The starting design is a 94-residue minibinder that rests its second helix, with some support from its third, against a largely helical patch on its target, a thiol-disulfide isomerase/thioredoxin from Microbacteriaceae. Every structure and binding effect described here is computed, and nothing has been measured.

Target sequence: MTNETTSSGRTGATASGAIENDTTSAESQPTVLFFSSSFCDPCATARNTLDQVSKLVSHVRYAELDVARHSDEAERAGIVSTPTIVIVAANGDEIFRAQGAPTVNQMLVALAKAV

Starting design: PSSSYSADWKRDWKEVMEEMKEQGIPETVIALAKLLKRQSDDFDEFMDRLEKALRILGFSDDDDDEEFLRSFRRFLRYLRDYFRRRYRRRRRRR

Co-folded model of the target and the binder:
Amino acid sequence: MTNETTSSGRTGATASGAIENDTTSAESQPTVLFFSSSFCDPCATARNTLDQVSKLVSHVRYAELDVARHSDEAERAGIVSTPTIVIVAANGDEIFRAQGAPTVNQMLVALAKAV
Amino acid sequence: PSSSYSADWKRDWKEVMEEMKEQGIPETVIALAKLLKRQSDDFDEFMDRLEKALRILGFSDDDDDEEFLRSFRRFLRYLRDYFRRRYRRRRRRR
């Protein structure tokens, strides 16, 4: 087997299929962006809501972004208070934004619009 | 007849969902069903996900939501009956 380079052919082949489908489908799922901060009592309520939603709907990306640690992203998104929850549809469009802690029902209805 | 269920049941969904809306099924249940349908490969997986969601919602401290849970169970029953009639009971033949 003269194929240590052939093995690298697998590697060098840009066709490593592990995550390749992500080139166009990385945003194939809606994303829930939860902007939070450390001293934010309602953030605990929002986090609990999103925990419940994530148990019901598992094919959605959930990301918590502490606004102090992600200030550039919070600024670009126009975040002016925490908690703020933003849903981005799979095509990249923002389809939901709420200041405060939404309910599970509100999140489910909003997520359904994103798919 | 079972191999293309995902495509077929997907086309019926708009009519099924409008019927359920007129039957008084809460918008939240309809939204949840839409989300789980998009994440399921076939009807059996979809029904399994719906049943798990009912258990999660039924274990919440919202005892005041018995009407919601009743609507959810009615929805599951309607789905099972609707799609059972459509796909017939092929298991007995095997």

On the binder's helix 2, L35 nestles among the target's V57, L108, L111, A112 and V115, while binder K34 hydrogen-bonds to the backbone of target A112. From helix 3, the binder's I56 and L57 lean on target L56. Each design below mutates the parent sequence, meaning the best binder so far.

## Design 1: T28I/L57F

Problem: How do bulkier side chains fare at binder positions 28 and 57?

Solution: T28I/L57F is expected to hurt, so the parent sequence stays. Binder T28 originally touches the target's N105 and L108, and binder L57 meets target L56. The mutant cannot be placed reliably, leaving crowding at either site as only a guess.

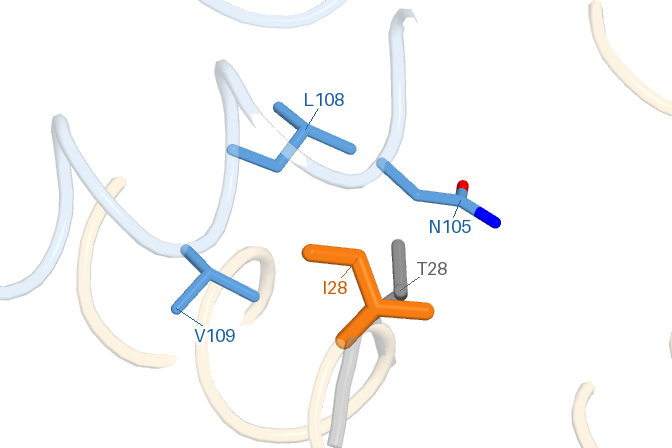
T28I is overlaid on the parent's pose near target N105, L108 and V109, with the old side chain gray, the new one orange and target residues blue. Only one of the repeated predictions is pictured each time, with dashes for its possible hydrogen bonds; only those that persist from model to model count as bonds in the text.

## Design 2: K34R/A53E

Problem: What happens with arginine at 34 and glutamate at 53?

Solution: The calculation strongly disfavors K34R/A53E. In the parent, K34 lies against target A112 and V115, while A53 grazes target L56. No dependable complex emerges for the mutant. A charge beside that leucine may be costly, although the arginine could also contribute.

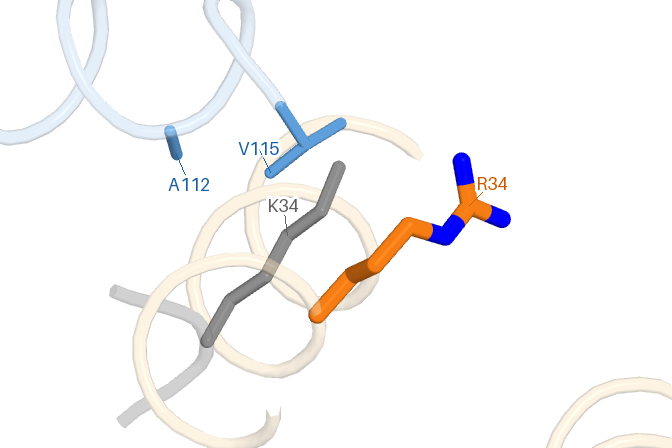
K34R is shown with target A112 and V115.

## Design 3: L32M/R38W

Problem: What do methionine and tryptophan do on helix 2?

Solution: L32M/R38W leaves predicted binding about the same and is not kept. Binder M32 touches target L108, as the leucine does. W38 retains the arginine's contact with target V115 and also reaches the target's P30, H59 and V60. However, binder E27 loses target V109 and binder T28 loses target L108, so gains at one end of the helix may be offset at the other.

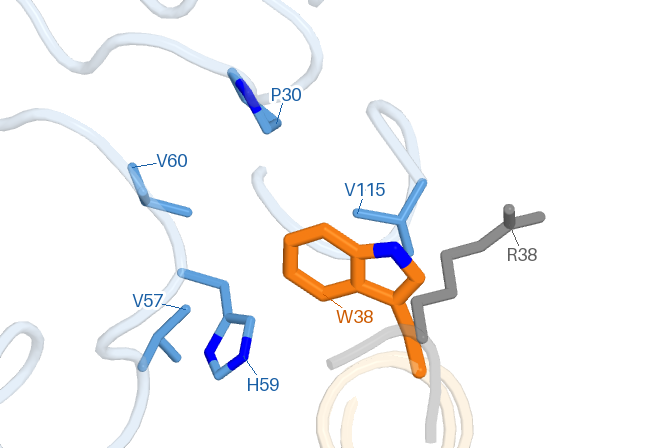
R38W appears among target P30, V57, H59, V60 and V115.

## Design 4: K34Q/L36M

Problem: How does a neutral amide at 34 combine with methionine at 36?

Solution: With K34Q/L36M, the modelled interface deteriorates. Binder M36 sits more fully on target L56 than the leucine does, but Q34 gives up the lysine's backbone hydrogen bond and finds no lasting partner. The binder's E27 and T28 lose their contacts too. Glutamine may lack the reach and charge that suit lysine to a backbone carbonyl.

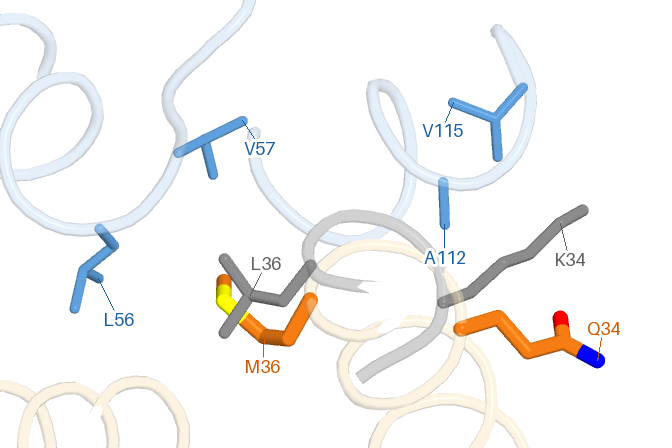
K34Q and L36M are drawn with target L56, V57, A112 and V115.

## Design 5: L35F/L57V

Problem: What if one interface leucine grows while another shrinks?

Solution: L35F/L57V is much less likely to bind, by the model. The parent's L35 fills a hydrophobic hollow around target L108 and L111, and its L57 covers target L56. The mutant has no trustworthy placement. A rigid ring may fit the hollow poorly, or valine may fall short of its partner.

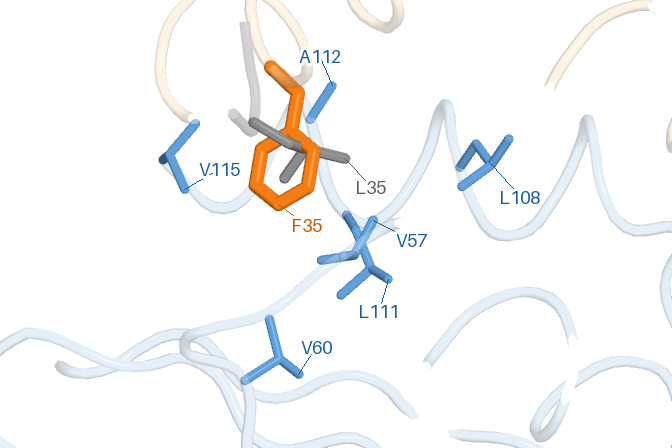
L35F is shown amid target V57, V60, L108, L111, A112 and V115.

## Design 6: L36R/R38M

Problem: Does it matter where helix 2 carries its arginine?

Solution: The predicted effect of L36R/R38M is strongly negative. Beforehand, binder L36 skims target L56 and binder R38 rests on target V115. Afterward, the binding arrangement is uncertain. Moving a charge toward the nonpolar patch is a plausible cause, though its effect cannot be separated from that of R38M.

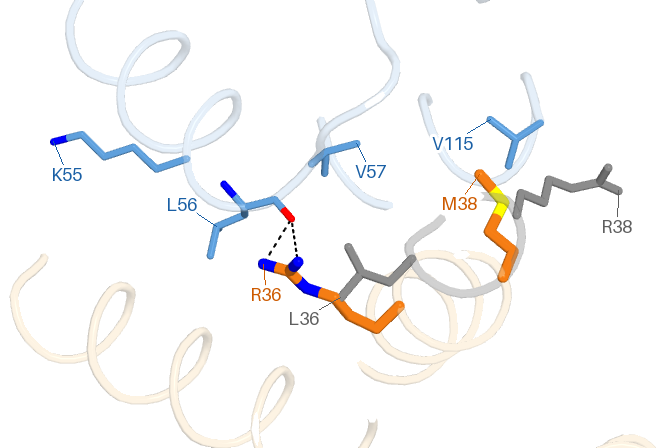
R38M and L36R appear with target K55, L56, V57 and V115.

## Design 7: E27M/L36M

Problem: How does the target receive methionines at binder positions 27 and 36?

Solution: E27M/L36M is disfavored by the calculation, so the starting design remains the parent sequence. There, E27 lies against target V109 and L36 only brushes target L56. Methionine looks chemically reasonable beside both, yet the mutant finds no convincing pose, and the contacts do not explain why.

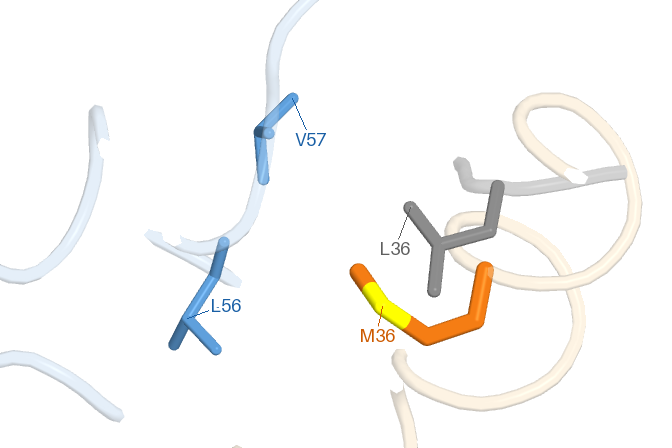
L36M is drawn beside target L56 and V57.

## Design 8: R38H/D65R

Problem: What comes of histidine at 38 and a charge reversal on helix 4?

Solution: R38H/D65R is expected to help, and it becomes the parent sequence. Binder H38 keeps the contact with target V115, while position 65 has no stable target partner before or after. Target L108 now meets binder L57 and loses binder T28. This suggests a small shift in seating, but neither mutation can take the credit alone.

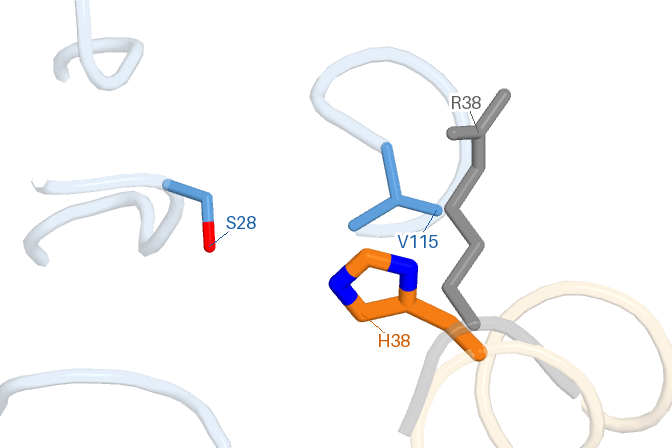
R38H is shown with target S28 and V115.

## Design 9: R49Y/R85P

Problem: What follows when two peripheral arginines become tyrosine and proline?

Solution: By the model, R49Y/R85P is far less likely to bind. The parent's R49 just reaches target S58, and its R85 has no persistent target contact. The mutant yields no reliable complex. Proline interrupts helical hydrogen bonding, so damage to the binder's helix 4 is a reasonable suspicion.

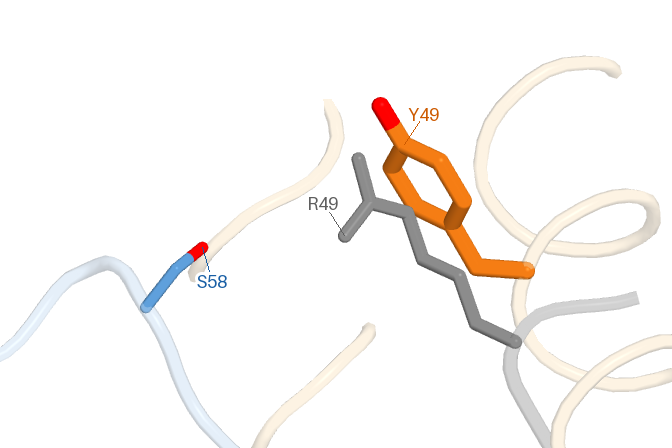
R49Y is superimposed on the parent's pose beside target S58.

## Design 10: T28S/L35V

Problem: How does trimming two side chains on helix 2 play out?

Solution: T28S/L35V has a negative predicted effect. Binder V35 still touches target V57, L111 and A112, but loses the leucine's contacts with L108 and V115. Binder L57 also leaves target L108. New hydrogen bonds join the binder's S28, R49 and R65 to the target's N105, S58 and Q52, respectively, but they apparently cannot make up for the lost hydrophobic packing.

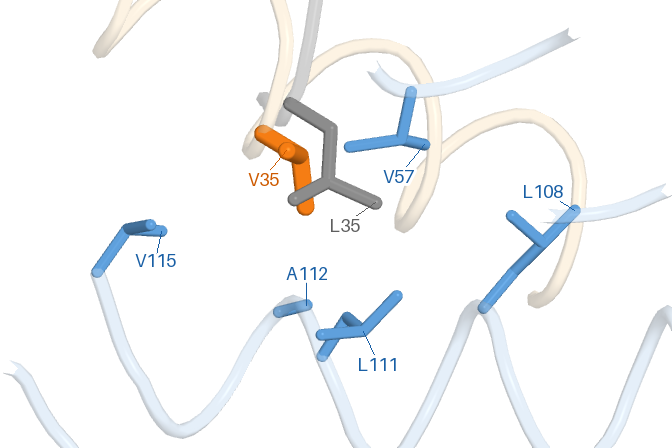
L35V appears among target V57, L108, L111, A112 and V115.

## Design 11: K34R/L35V

Problem: What if valine at 35 is paired with arginine at 34?

Solution: The modelled interface deteriorates sharply with K34R/L35V. In this parent, K34 hydrogen-bonds to the backbones of target A112 and V115, whereas R34 holds only A112. Binder V35 and L57 both lose target L108, and binder E27 loses target V109. Binder R49 and I56 gain contacts with target S58 and K55, but the looser fit of helix 2 seems to matter more.

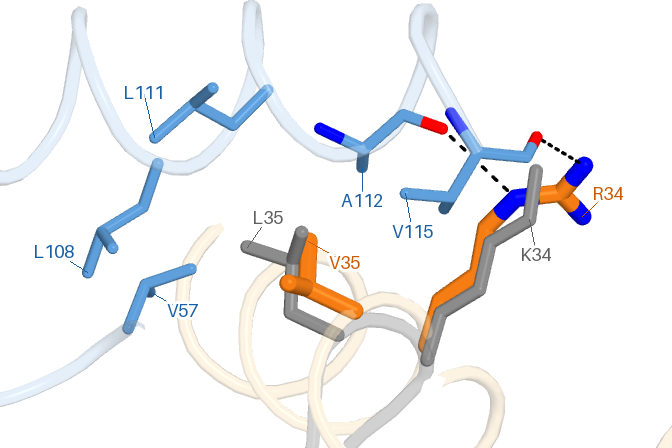
L35V and K34R are drawn with target V57, L108, L111, A112 and V115.

## Design 12: H38R/A53W

Problem: What does restoring arginine at 38 do alongside tryptophan at 53?

Solution: H38R/A53W is expected to hurt badly. The parent's H38 touches target V115, and its small A53 sits at the edge of target L56. The mutant's placement is unresolved. Since the starting design docks with R38, the bulky tryptophan is the likelier problem.

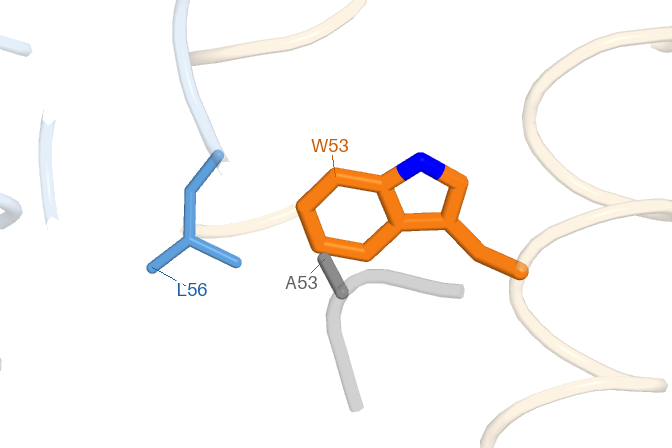
A53W is laid over the parent's pose next to target L56.

## Design 13: K34D/A53V

Problem: How do an acid at 34 and valine at 53 fare?

Solution: K34D/A53V is heavily disfavored by the calculation, which offers no credible pose. Aspartate cannot donate the hydrogen bonds that binder K34 makes to the target backbone at A112 and V115. Valine also adds branching where binder A53 lightly meets target L56, so both mutations may contribute.

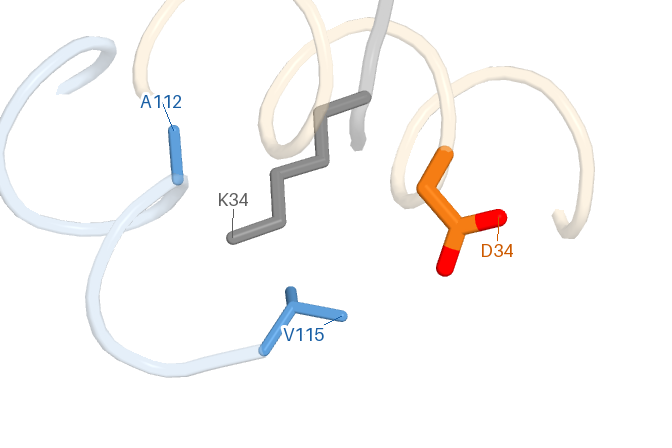
K34D is shown beside target A112 and V115.

## Design 14: T28A/F59Q

Problem: What is the effect of alanine at 28 with glutamine at 59?

Solution: T28A/F59Q is much more likely to bind, by the model, and both mutations join the parent sequence. Binder A28 keeps the threonine's contact with target N105, and neither residue at 59 steadily touches the target. Binder I56 gains target K55, and binder F68 reaches target N105. Meanwhile, binder Q39 loses its hydrogen bond to the backbone of target S58, and binder L57 leaves target L108. Small, helix-friendly alanine may let helix 4 approach, though F59Q could act indirectly.

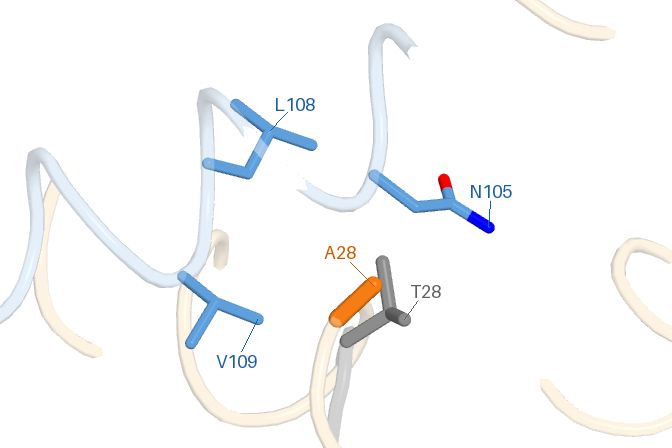
T28A appears with target N105, L108 and V109.

## Design 15: E27K/F68A

Problem: What happens when 27 reverses its charge and 68 becomes alanine?

Solution: For E27K/F68A, the predicted effect is large and negative. Binder K27 still touches target V109, but A68 cannot replace the phenylalanine against target N105, and binder L57 slips off target L56. The ring may brace this side of the interface, although the charge reversal could matter too.

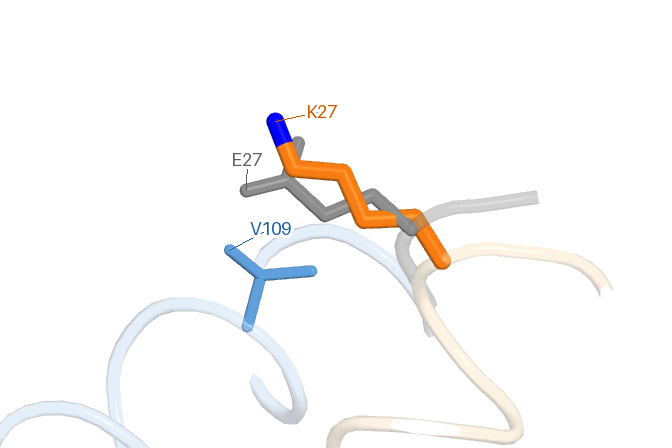
E27K is drawn next to target V109.

## Design 16: F83L/R88G

Problem: Do mutations farther along helix 4 make a difference?

Solution: F83L/R88G is expected to hurt. Neither position has a lasting target contact before or after, so the interface offers no explanation. Glycine may loosen the helix, or leucine may alter the binder's internal packing.

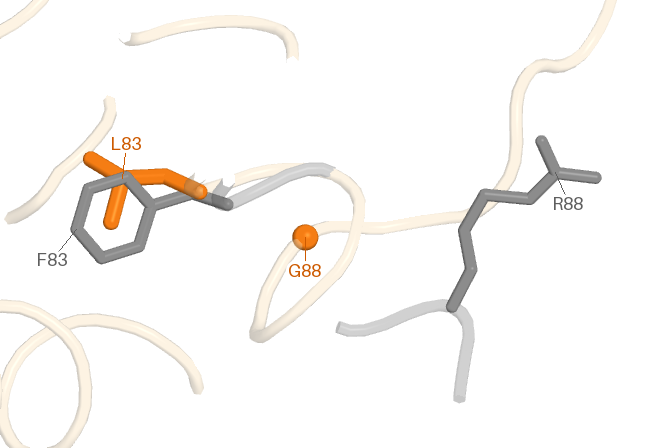
F83L and R88G are shown, with no target residue near enough to draw.

## Design 17: R49Y/K52R

Problem: How does tyrosine at 49 behave when paired with arginine at 52?

Solution: R49Y/K52R is essentially neutral in the calculation, and the parent sequence stays. Neither site engages the target steadily in either version, though binder Q39 gains hydrogen bonds to the backbones of target S58 and H59. Tolerance of Y49 here points toward the proline as the trouble in design 9, although the parents differ.

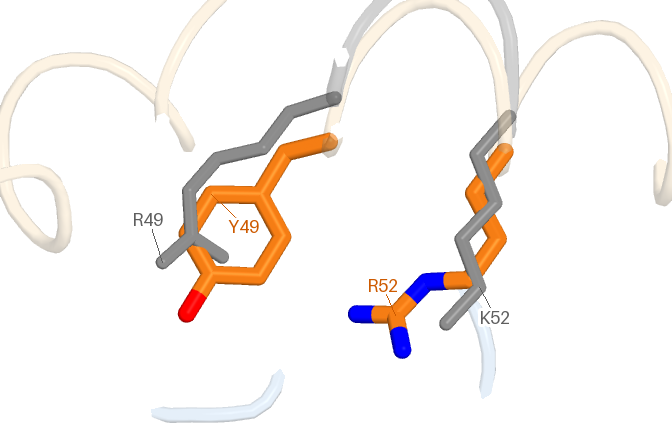
R49Y and K52R appear without any target residue in drawing range.

## Design 18: E27H/L57V

Problem: What do histidine at 27 and valine at 57 bring?

Solution: The model rates E27H/L57V as less likely to bind. The parent's E27 and L57 sit against target V109 and L56, respectively, but their replacements only graze those partners. Binder F68 also loses target N105. The new shapes seem to fit less snugly, with neither singled out as the cause.

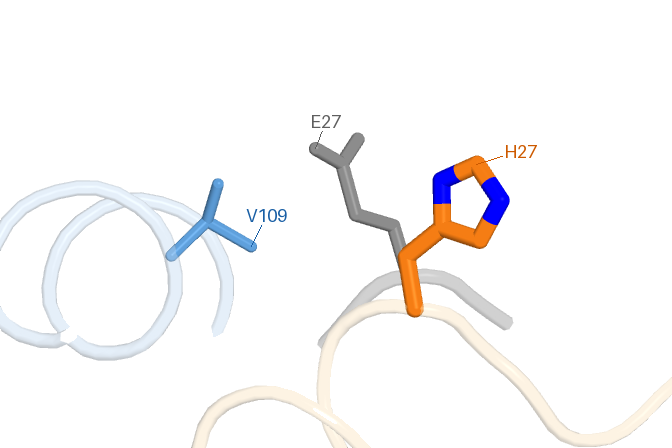
E27H is shown beside target V109.

## The final design and the target's preferences

The best sequence overall is design 14, which carries T28A/R38H/F59Q/D65R. The calculation strongly favors it over the start and is confident about its interface.

Final design: PSSSYSADWKRDWKEVMEEMKEQGIPEAVIALAKLLKHQSDDFDEFMDRLEKALRILGQSDDDDREEFLRSFRRFLRYLRDYFRRRYRRRRRRR

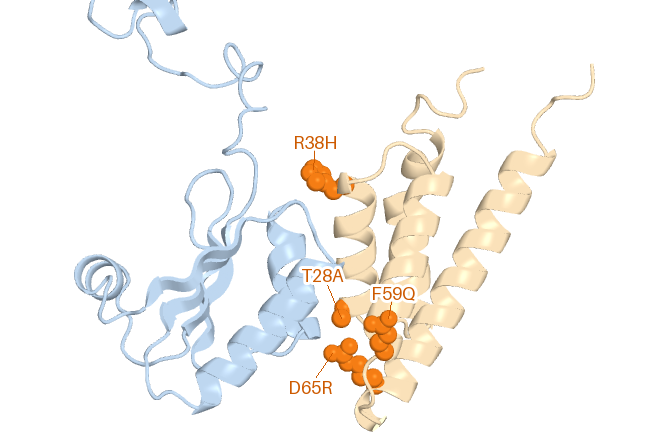
The whole final complex shows the target in pale blue and the binder in pale orange, with side chains that differ from the start as orange spheres.

The predictions favor a binder helix lying along the target's hydrophobic patch. At its center they prefer leucine at binder position 35, reaching target V57, L108, L111, A112 and V115, and lysine at 34, hydrogen-bonding to the target backbone. The binder's nonpolar A31 and L32 cover target L108, while its I56 and L57 cover target L56.

Around that center, the favored binder has E27 against target V109, a small A28 and an aromatic F68 by target N105, H38 on target V115, and a polar Q39 hydrogen-bonding to target S58. Because the mutations come in pairs, these individual preferences remain inferences.

The predictions argue against resizing the binder's leucines at 35 and 57, replacing its E27, K34 or L36, enlarging A53, or putting proline or glycine into helix 4. They favor keeping the central hydrophobic fit over trading it for hydrogen bonds at the rim.